# Minibinder interactions with mitochondrial glutaredoxin-2

Target, mitochondrial glutaredoxin-2: MGGTVSDEVKLMVKNEIESHKVMVFSKTTCPYCVMAKNALKDAGVPYEVMELDQRSDGGQIQQVLQDITGASTVPRVFINGKCIGGGTETKAMQKNGQLLKLFQA

Starting binder: LSAATLKGMTSRQAFALLLRVIRFLIRRGASARRVIRTVRRLYRLWLRVNGRPLTRRHRRFLRDVAEHIRRKVAEHRRRHQ

Predicted structure:
Amino acid sequence: MGGTVSDEVKLMVKNEIESHKVMVFSKTTCPYCVMAKNALKDAGVPYEVMELDQRSDGGQIQQVLQDITGASTVPRVFINGKCIGGGTETKAMQKNGQLLKLFQA
Amino acid sequence: LSAATLKGMTSRQAFALLLRVIRFLIRRGASARRVIRTVRRLYRLWLRVNGRPLTRRHRRFLRDVAEHIRRKVAEHRRRHQ
């Protein structure tokens, strides 16, 4: 953490991850974000979303995601507080039935 | 704040309230210990009235909030000593 991200943004991101069984950090115009959301929807897995392109602190949020997971790109998908990856990973898990299993654990 | 006030708050609303409480108490010169205790009580009450369990992940989050409070109290004291 280079000190350019406010503590409040860091805590807000952590709060969202902790407070929702499934949390998706997304941008409204991103095709991989649509893929992740569709995979969750098709699996019958409810999710909470934060659209980073609709927020002034979106860049800071991406930096927090980089620090937490090693990746700043969207989508960033969390289930039970653990990052499962992005759109490709979420879709793969949906196809093999693991997405629903992880949600139900 | 009452259980009735906290019922139905989203996590985003509850966190915004926590920050307001932190800011208020620090401005009034409360110790870090008092601010941390108050915030923990409020967050736990919010969880309880909304039927949310207090998990290990919530306890970790509360530790992070406590560290934030300590830093903010220290900053306040440096500015106003």

All structures and binding effects described here are computed predictions, not measurements.

## Helices 1 and 3 of the binder

In this binder, Leu19Glu is predicted to reduce binding sharply. Leu19, in helix 1, rests against target Glu8, and with glutamate in its place the binder cannot be reliably positioned on the target. The likely cause is a nonpolar contact giving way to repulsion between negative charges. The starting design remains the baseline, the best binder so far.

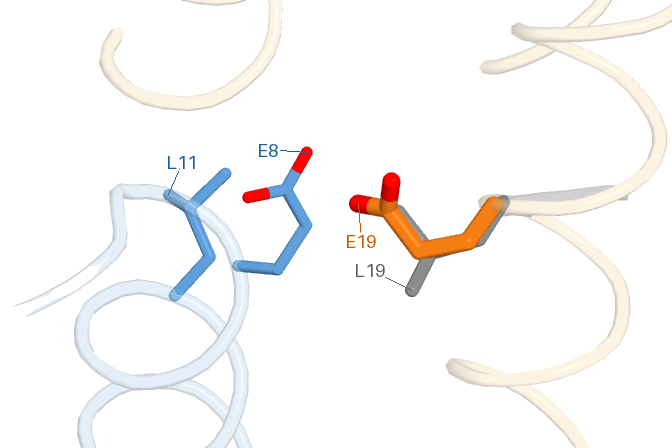
Leu19Glu with target Glu8 and Leu11, showing the old side chain in gray, the new one in orange and target residues in blue. The close-ups each come from a single predicted structure, whose polar contacts are dashed; a bond that most other predictions lack is treated as absent in the text.

If Ser11Tyr/Arg57Tyr is introduced, binding is expected to weaken. In helix 1, position 11 trades a backbone hydrogen bond to target Asn15 for packing against target Ser19. In helix 3, Tyr57 hydrogen-bonds to target Asn15 and still touches target Glu18, but lacks arginine's salt bridge to that residue and its contacts with target Asn80. Binder Phe61 and Asp64 also lose their interactions with target Lys14. Either tyrosine could be responsible, and neither is kept.

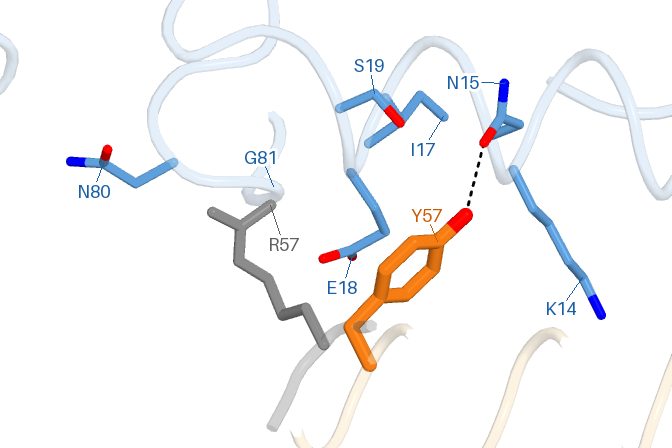
Arg57Tyr with target residues including Asn15, Glu18 and Asn80.

His68Phe/Arg71Lys leaves the modelled hold on the target tighter than the baseline's. In helix 3, Phe68 gives up histidine's hydrogen bond to target Asp7, but lies against target Glu8 as well as Asp7 and Leu11. Lys71 preserves the salt bridge to target Asp7 and adds packing against it. A nonpolar ring plausibly suits the neighboring leucine better, although the two mutations are not tested separately. This variant becomes the baseline.

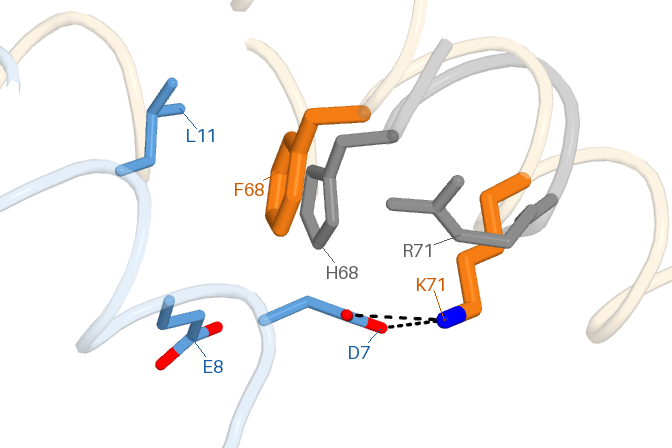
His68Phe/Arg71Lys with target Asp7, Glu8 and Leu11.

As for Arg23Glu, the binder is predicted to bind about as well as before. Arg23, in helix 1, forms a salt bridge with target Glu8, whereas Glu23 makes no lasting contact. Binder Lys72 pairs with target Glu8 instead, which may offset the charge reversal. The baseline keeps Arg23.

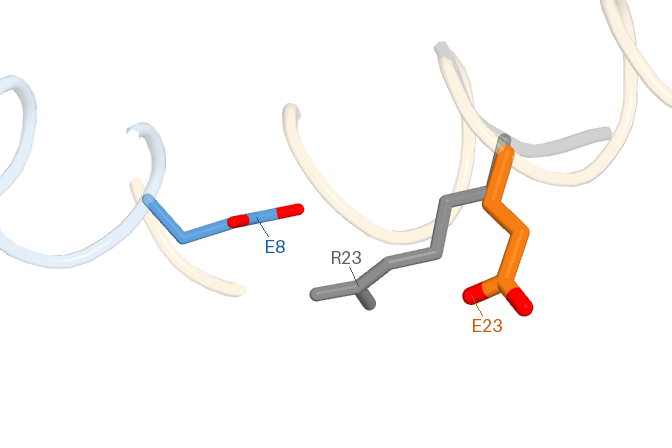
Arg23Glu with target Glu8.

The computed effect of Asp64Trp/Phe68Asn on binding is strongly unfavorable. Trp64, in helix 3, lies against target Leu11 and Lys14 without aspartate's salt bridge to the lysine. The small, polar Asn68 loses the ring's packing on target Asp7, Glu8 and Leu11. The binder shifts, and its Ser11 loses hydrogen bonds to target Asn15, Ser19 and His20. The missing ring, the bulky tryptophan or both may drive the shift, and the pair is dropped.

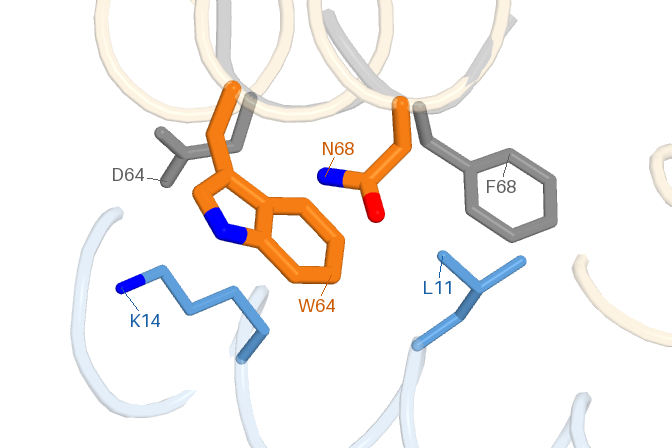
Asp64Trp/Phe68Asn with target Leu11 and Lys14, the old binder superimposed on the new pose.

## Contacts around target Glu16 and Glu18

In this binder, Arg12His/Glu75Met greatly reduces predicted binding. Arg12, in helix 1, forms salt bridges with target Glu16 and Glu48 and a hydrogen bond to the backbone of target Val49. The shorter, mostly neutral histidine only grazes target Asn15 and Glu16. Met75, in helix 3, removes a negative charge near target Asp7 but makes no stable contact. Since easing that repulsion should do little harm, losing the arginine is the likelier cause. Neither mutation is kept.

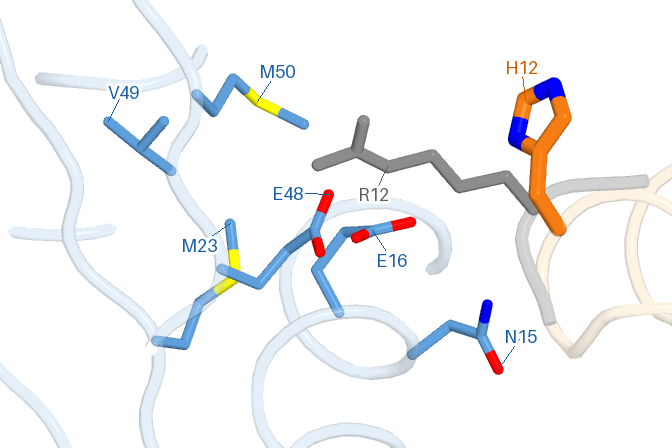
Arg12His with target residues including Glu16, Glu48 and Val49.

If Arg57Met/Asp64Leu is introduced, binding is predicted to weaken. Met57 still touches target Glu18 and Asn80, but cannot reproduce arginine's hydrogen bonds to the target backbone at Ile17 and Glu18. Leu64 likewise touches target Lys14 without a salt bridge. Packing by these side chains apparently falls short of replacing the polar contacts, though the cost cannot be assigned to either one. The baseline stands.

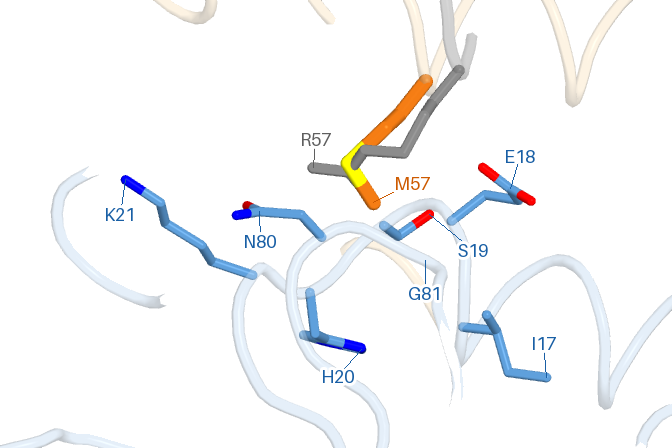
Arg57Met with target residues including Ile17, Glu18 and Asn80.

Phe15Ile/Arg57Leu leaves the computed hold on the target looser than the baseline's. Phe15, in helix 1, spans target Leu11, Met12 and Asn15, and the smaller isoleucine no longer reaches the methionine. Leu57 sits against target Glu18, Asn80 and Gly81 without arginine's hydrogen bonds, while binder Asp64 comes close to the like-charged target Glu18. Reduced coverage of the target helix may contribute, but the paired mutations leave this open. Both are dropped.

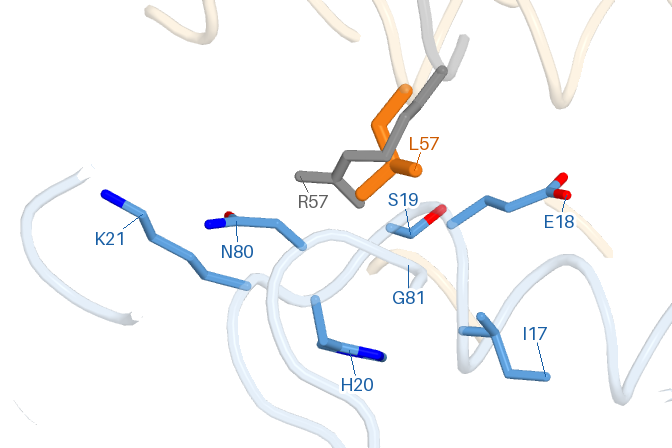
Arg57Leu with target residues including Glu18, Asn80 and Gly81.

As for Arg57Tyr/Val65Ile, the binder ends up with far worse predicted binding. Of arginine's contacts, Tyr57 retains only the packing against target Glu18. Ile65, in helix 3, touches target Leu11 as valine does. Over in helix 1, Ser11 loses its backbone hydrogen bond to target Asn15, and Arg12 its bond to target Val49. Both variants carrying Tyr57 fare worse, which suggests that the ring fits poorly here, though neither isolates it. The baseline is unchanged.

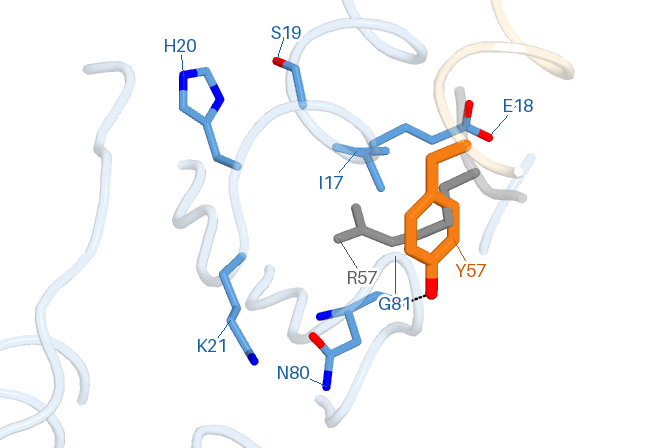
Arg57Tyr with target residues including Ile17, Glu18 and Asn80.

## Aromatic positions and the interface rim

His76Trp has essentially no computed effect on binding. Neither side chain makes a lasting target contact from this position in helix 3, so the larger ring probably has nothing to pack against. Hydrogen bonds from binder Ser11 to target Asn15 and from binder Arg57 to target Ile17 disappear at no evident cost. His76 stays.

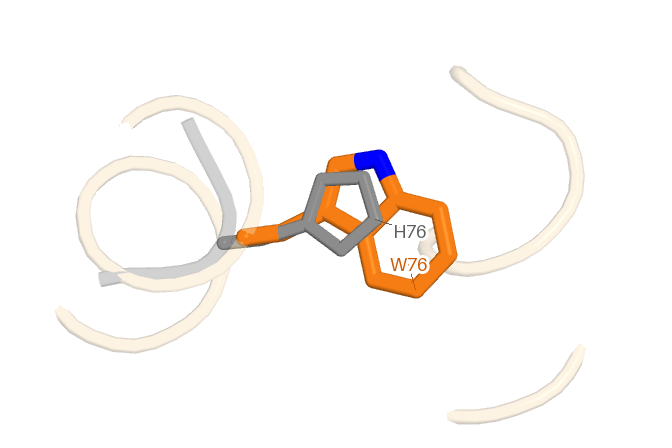
His76Trp, with no target residue close enough to be drawn.

In this binder, Phe68Tyr does not appreciably alter predicted binding. Tyrosine preserves the packing on target Asp7, Glu8 and Leu11 and adds a hydrogen bond to the glutamate, whose salt bridge passes from binder Arg23 to Lys72. The shared aromatic ring seems to be what counts, with the hydroxyl bringing no net gain. The baseline keeps Phe68.

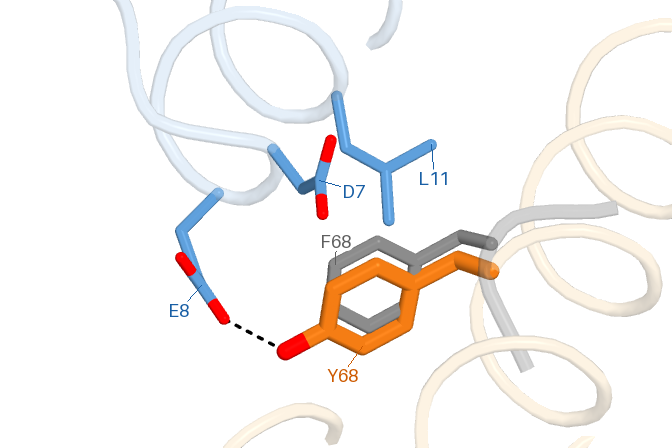
Phe68Tyr with target Asp7, Glu8 and Leu11.

If Ala14Asn is introduced, binding is expected to improve. Neither alanine nor asparagine makes a stable target contact from this position in helix 1. Binder Leu19 regains its packing against target Glu8, but the contacts do not clearly explain the improvement. Asn14 joins the baseline.

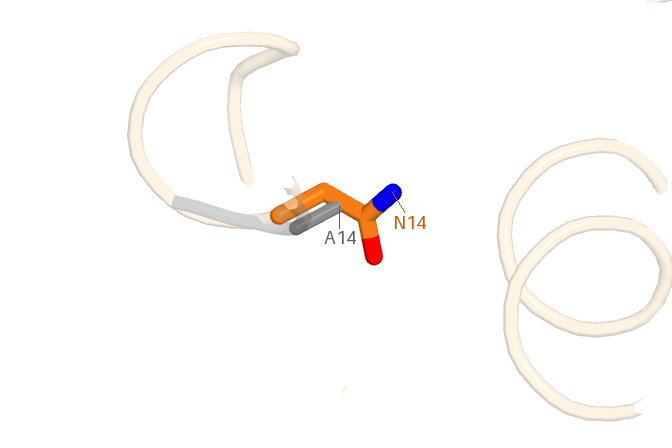
Ala14Asn, with no target residue near enough to be shown.

Arg23Leu/Phe61Tyr leaves the modelled hold looser than that of the new baseline. Leu23 loses the salt bridge to target Glu8, which binder Lys72 again takes up. Tyr61, in helix 3, covers target Leu11, Lys14, Asn15 and Glu18 just as phenylalanine does. Because Arg23Glu loses the same bridge with little effect, the added hydroxyl in this packed site is a suspect, although Leu23 cannot be ruled out. Neither mutation is kept.

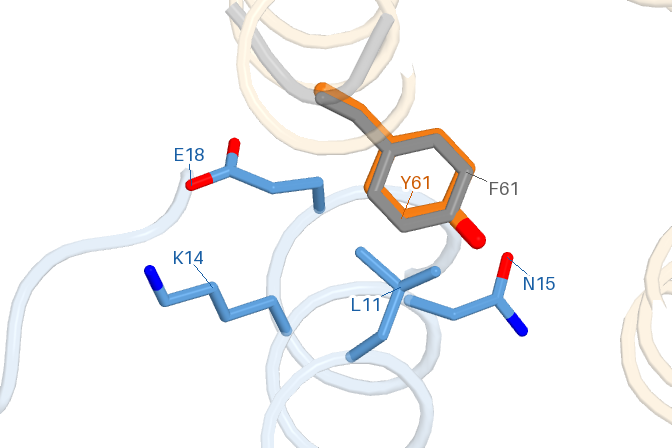
Phe61Tyr with target Leu11, Lys14, Asn15 and Glu18.

## Contacts along the target helix from Leu11 to Glu18

As for Arg57Leu/Asp64Phe, the binder is predicted to bind about as well as before. Leu57 lies against target Glu18, Asn80 and Gly81, and Phe64 against target Lys14. The salt bridges at both positions are gone, as are arginine's hydrogen bonds to the target backbone. Nonpolar packing may compensate here, but the contacts do not show why this pair holds up when Arg57Met/Asp64Leu does not. The baseline stands.

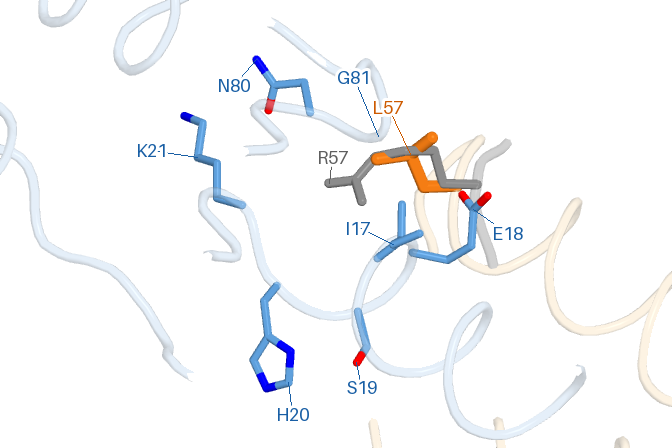
Arg57Leu with target residues including Glu18, Asn80 and Gly81.

The predicted effect of Phe15Val on binding is strongly unfavorable. Valine touches only target Asn15, losing the ring's contacts with target Leu11 and Met12. Some polar contacts elsewhere also go, including that of binder Ser11 with target His20. This single mutation agrees with the Ile15 variant in suggesting that position 15 needs a large side chain to cover the target's hydrophobic patch. Phe15 stays.

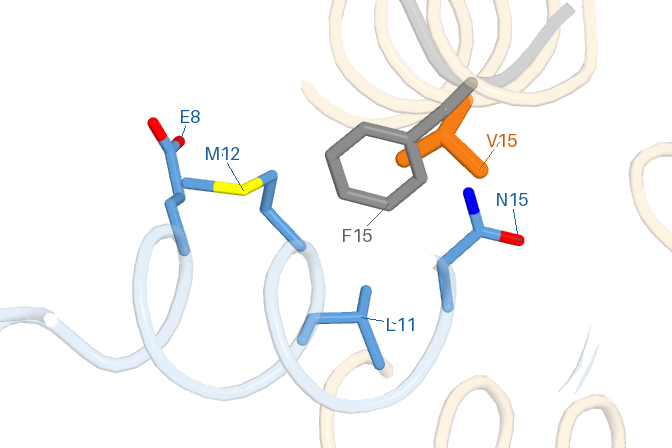
Phe15Val with target Glu8, Leu11, Met12 and Asn15.

In this binder, Lys7Leu/Asp64Ser boosts predicted binding. Position 7, in a binder loop, has no lasting target contact before or after. Ser64 gives up the salt bridge to target Lys14 and only brushes that residue and target Leu11, while binder Arg60 gains packing against target Glu18. The bridge is evidently dispensable here, but the contacts do not reveal which mutation brings the gain. Both are carried forward.

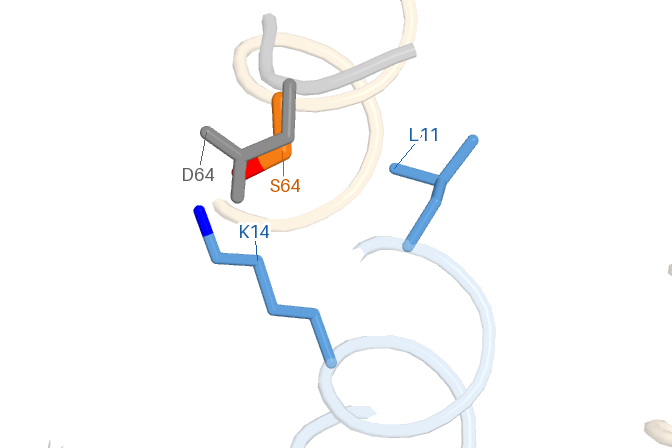
Asp64Ser with target Leu11 and Lys14.

## The whole interface

The best design overall carries Lys7Leu/Ala14Asn/Asp64Ser/His68Phe/Arg71Lys. It is predicted to bind far better than the starting binder, and its interface is modelled with confidence.

Final binder: LSAATLLGMTSRQNFALLLRVIRFLIRRGASARRVIRTVRRLYRLWLRVNGRPLTRRHRRFLRSVAEFIRKKVAEHRRRHQ

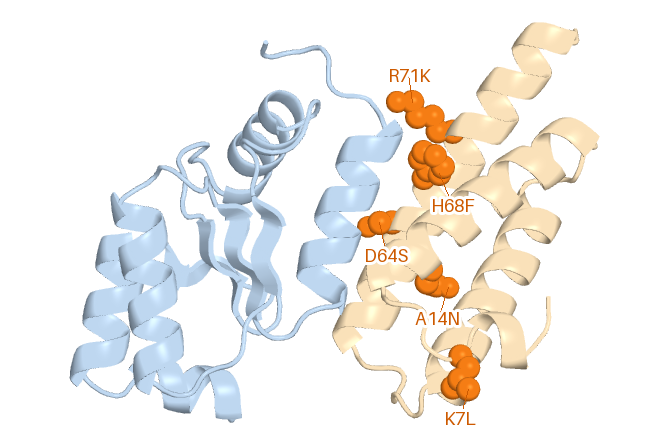
The final complex, with the target in pale blue, the binder in pale orange and side chains that differ from the start as orange spheres.

The predictions favor a binder that covers the target helix around Leu11 with aromatic side chains. Binder Phe15, Phe61 and Phe68 all meet that leucine, together with Val65, and Phe15 also reaches target Met12. The case for a large ring is clearest at position 15. Position 68 accepts phenylalanine or tyrosine, while phenylalanine is the safer choice at 61.

Around this core, the predictions favor positive side chains facing the target's acidic residues. Binder Arg12, which pairs with target Glu16 and Glu48, appears especially valuable. Binder Lys71 and Lys72 pair with target Asp7, and binder Arg60 with target Glu18, whereas the bridge from binder Arg23 to target Glu8 seems replaceable. Binder Ser11 and Arg57 add hydrogen bonds at the end of the target helix, although Leu57 is tolerated alongside Phe64. Position 64 needs no negative charge, and a small serine fits.

The changes to avoid on the binder, going by these predictions, are glutamate at 19 and a smaller side chain at 15. His12, Tyr57 and the Trp64/Asn68 combination also look unfavorable, though that evidence comes only from paired mutations.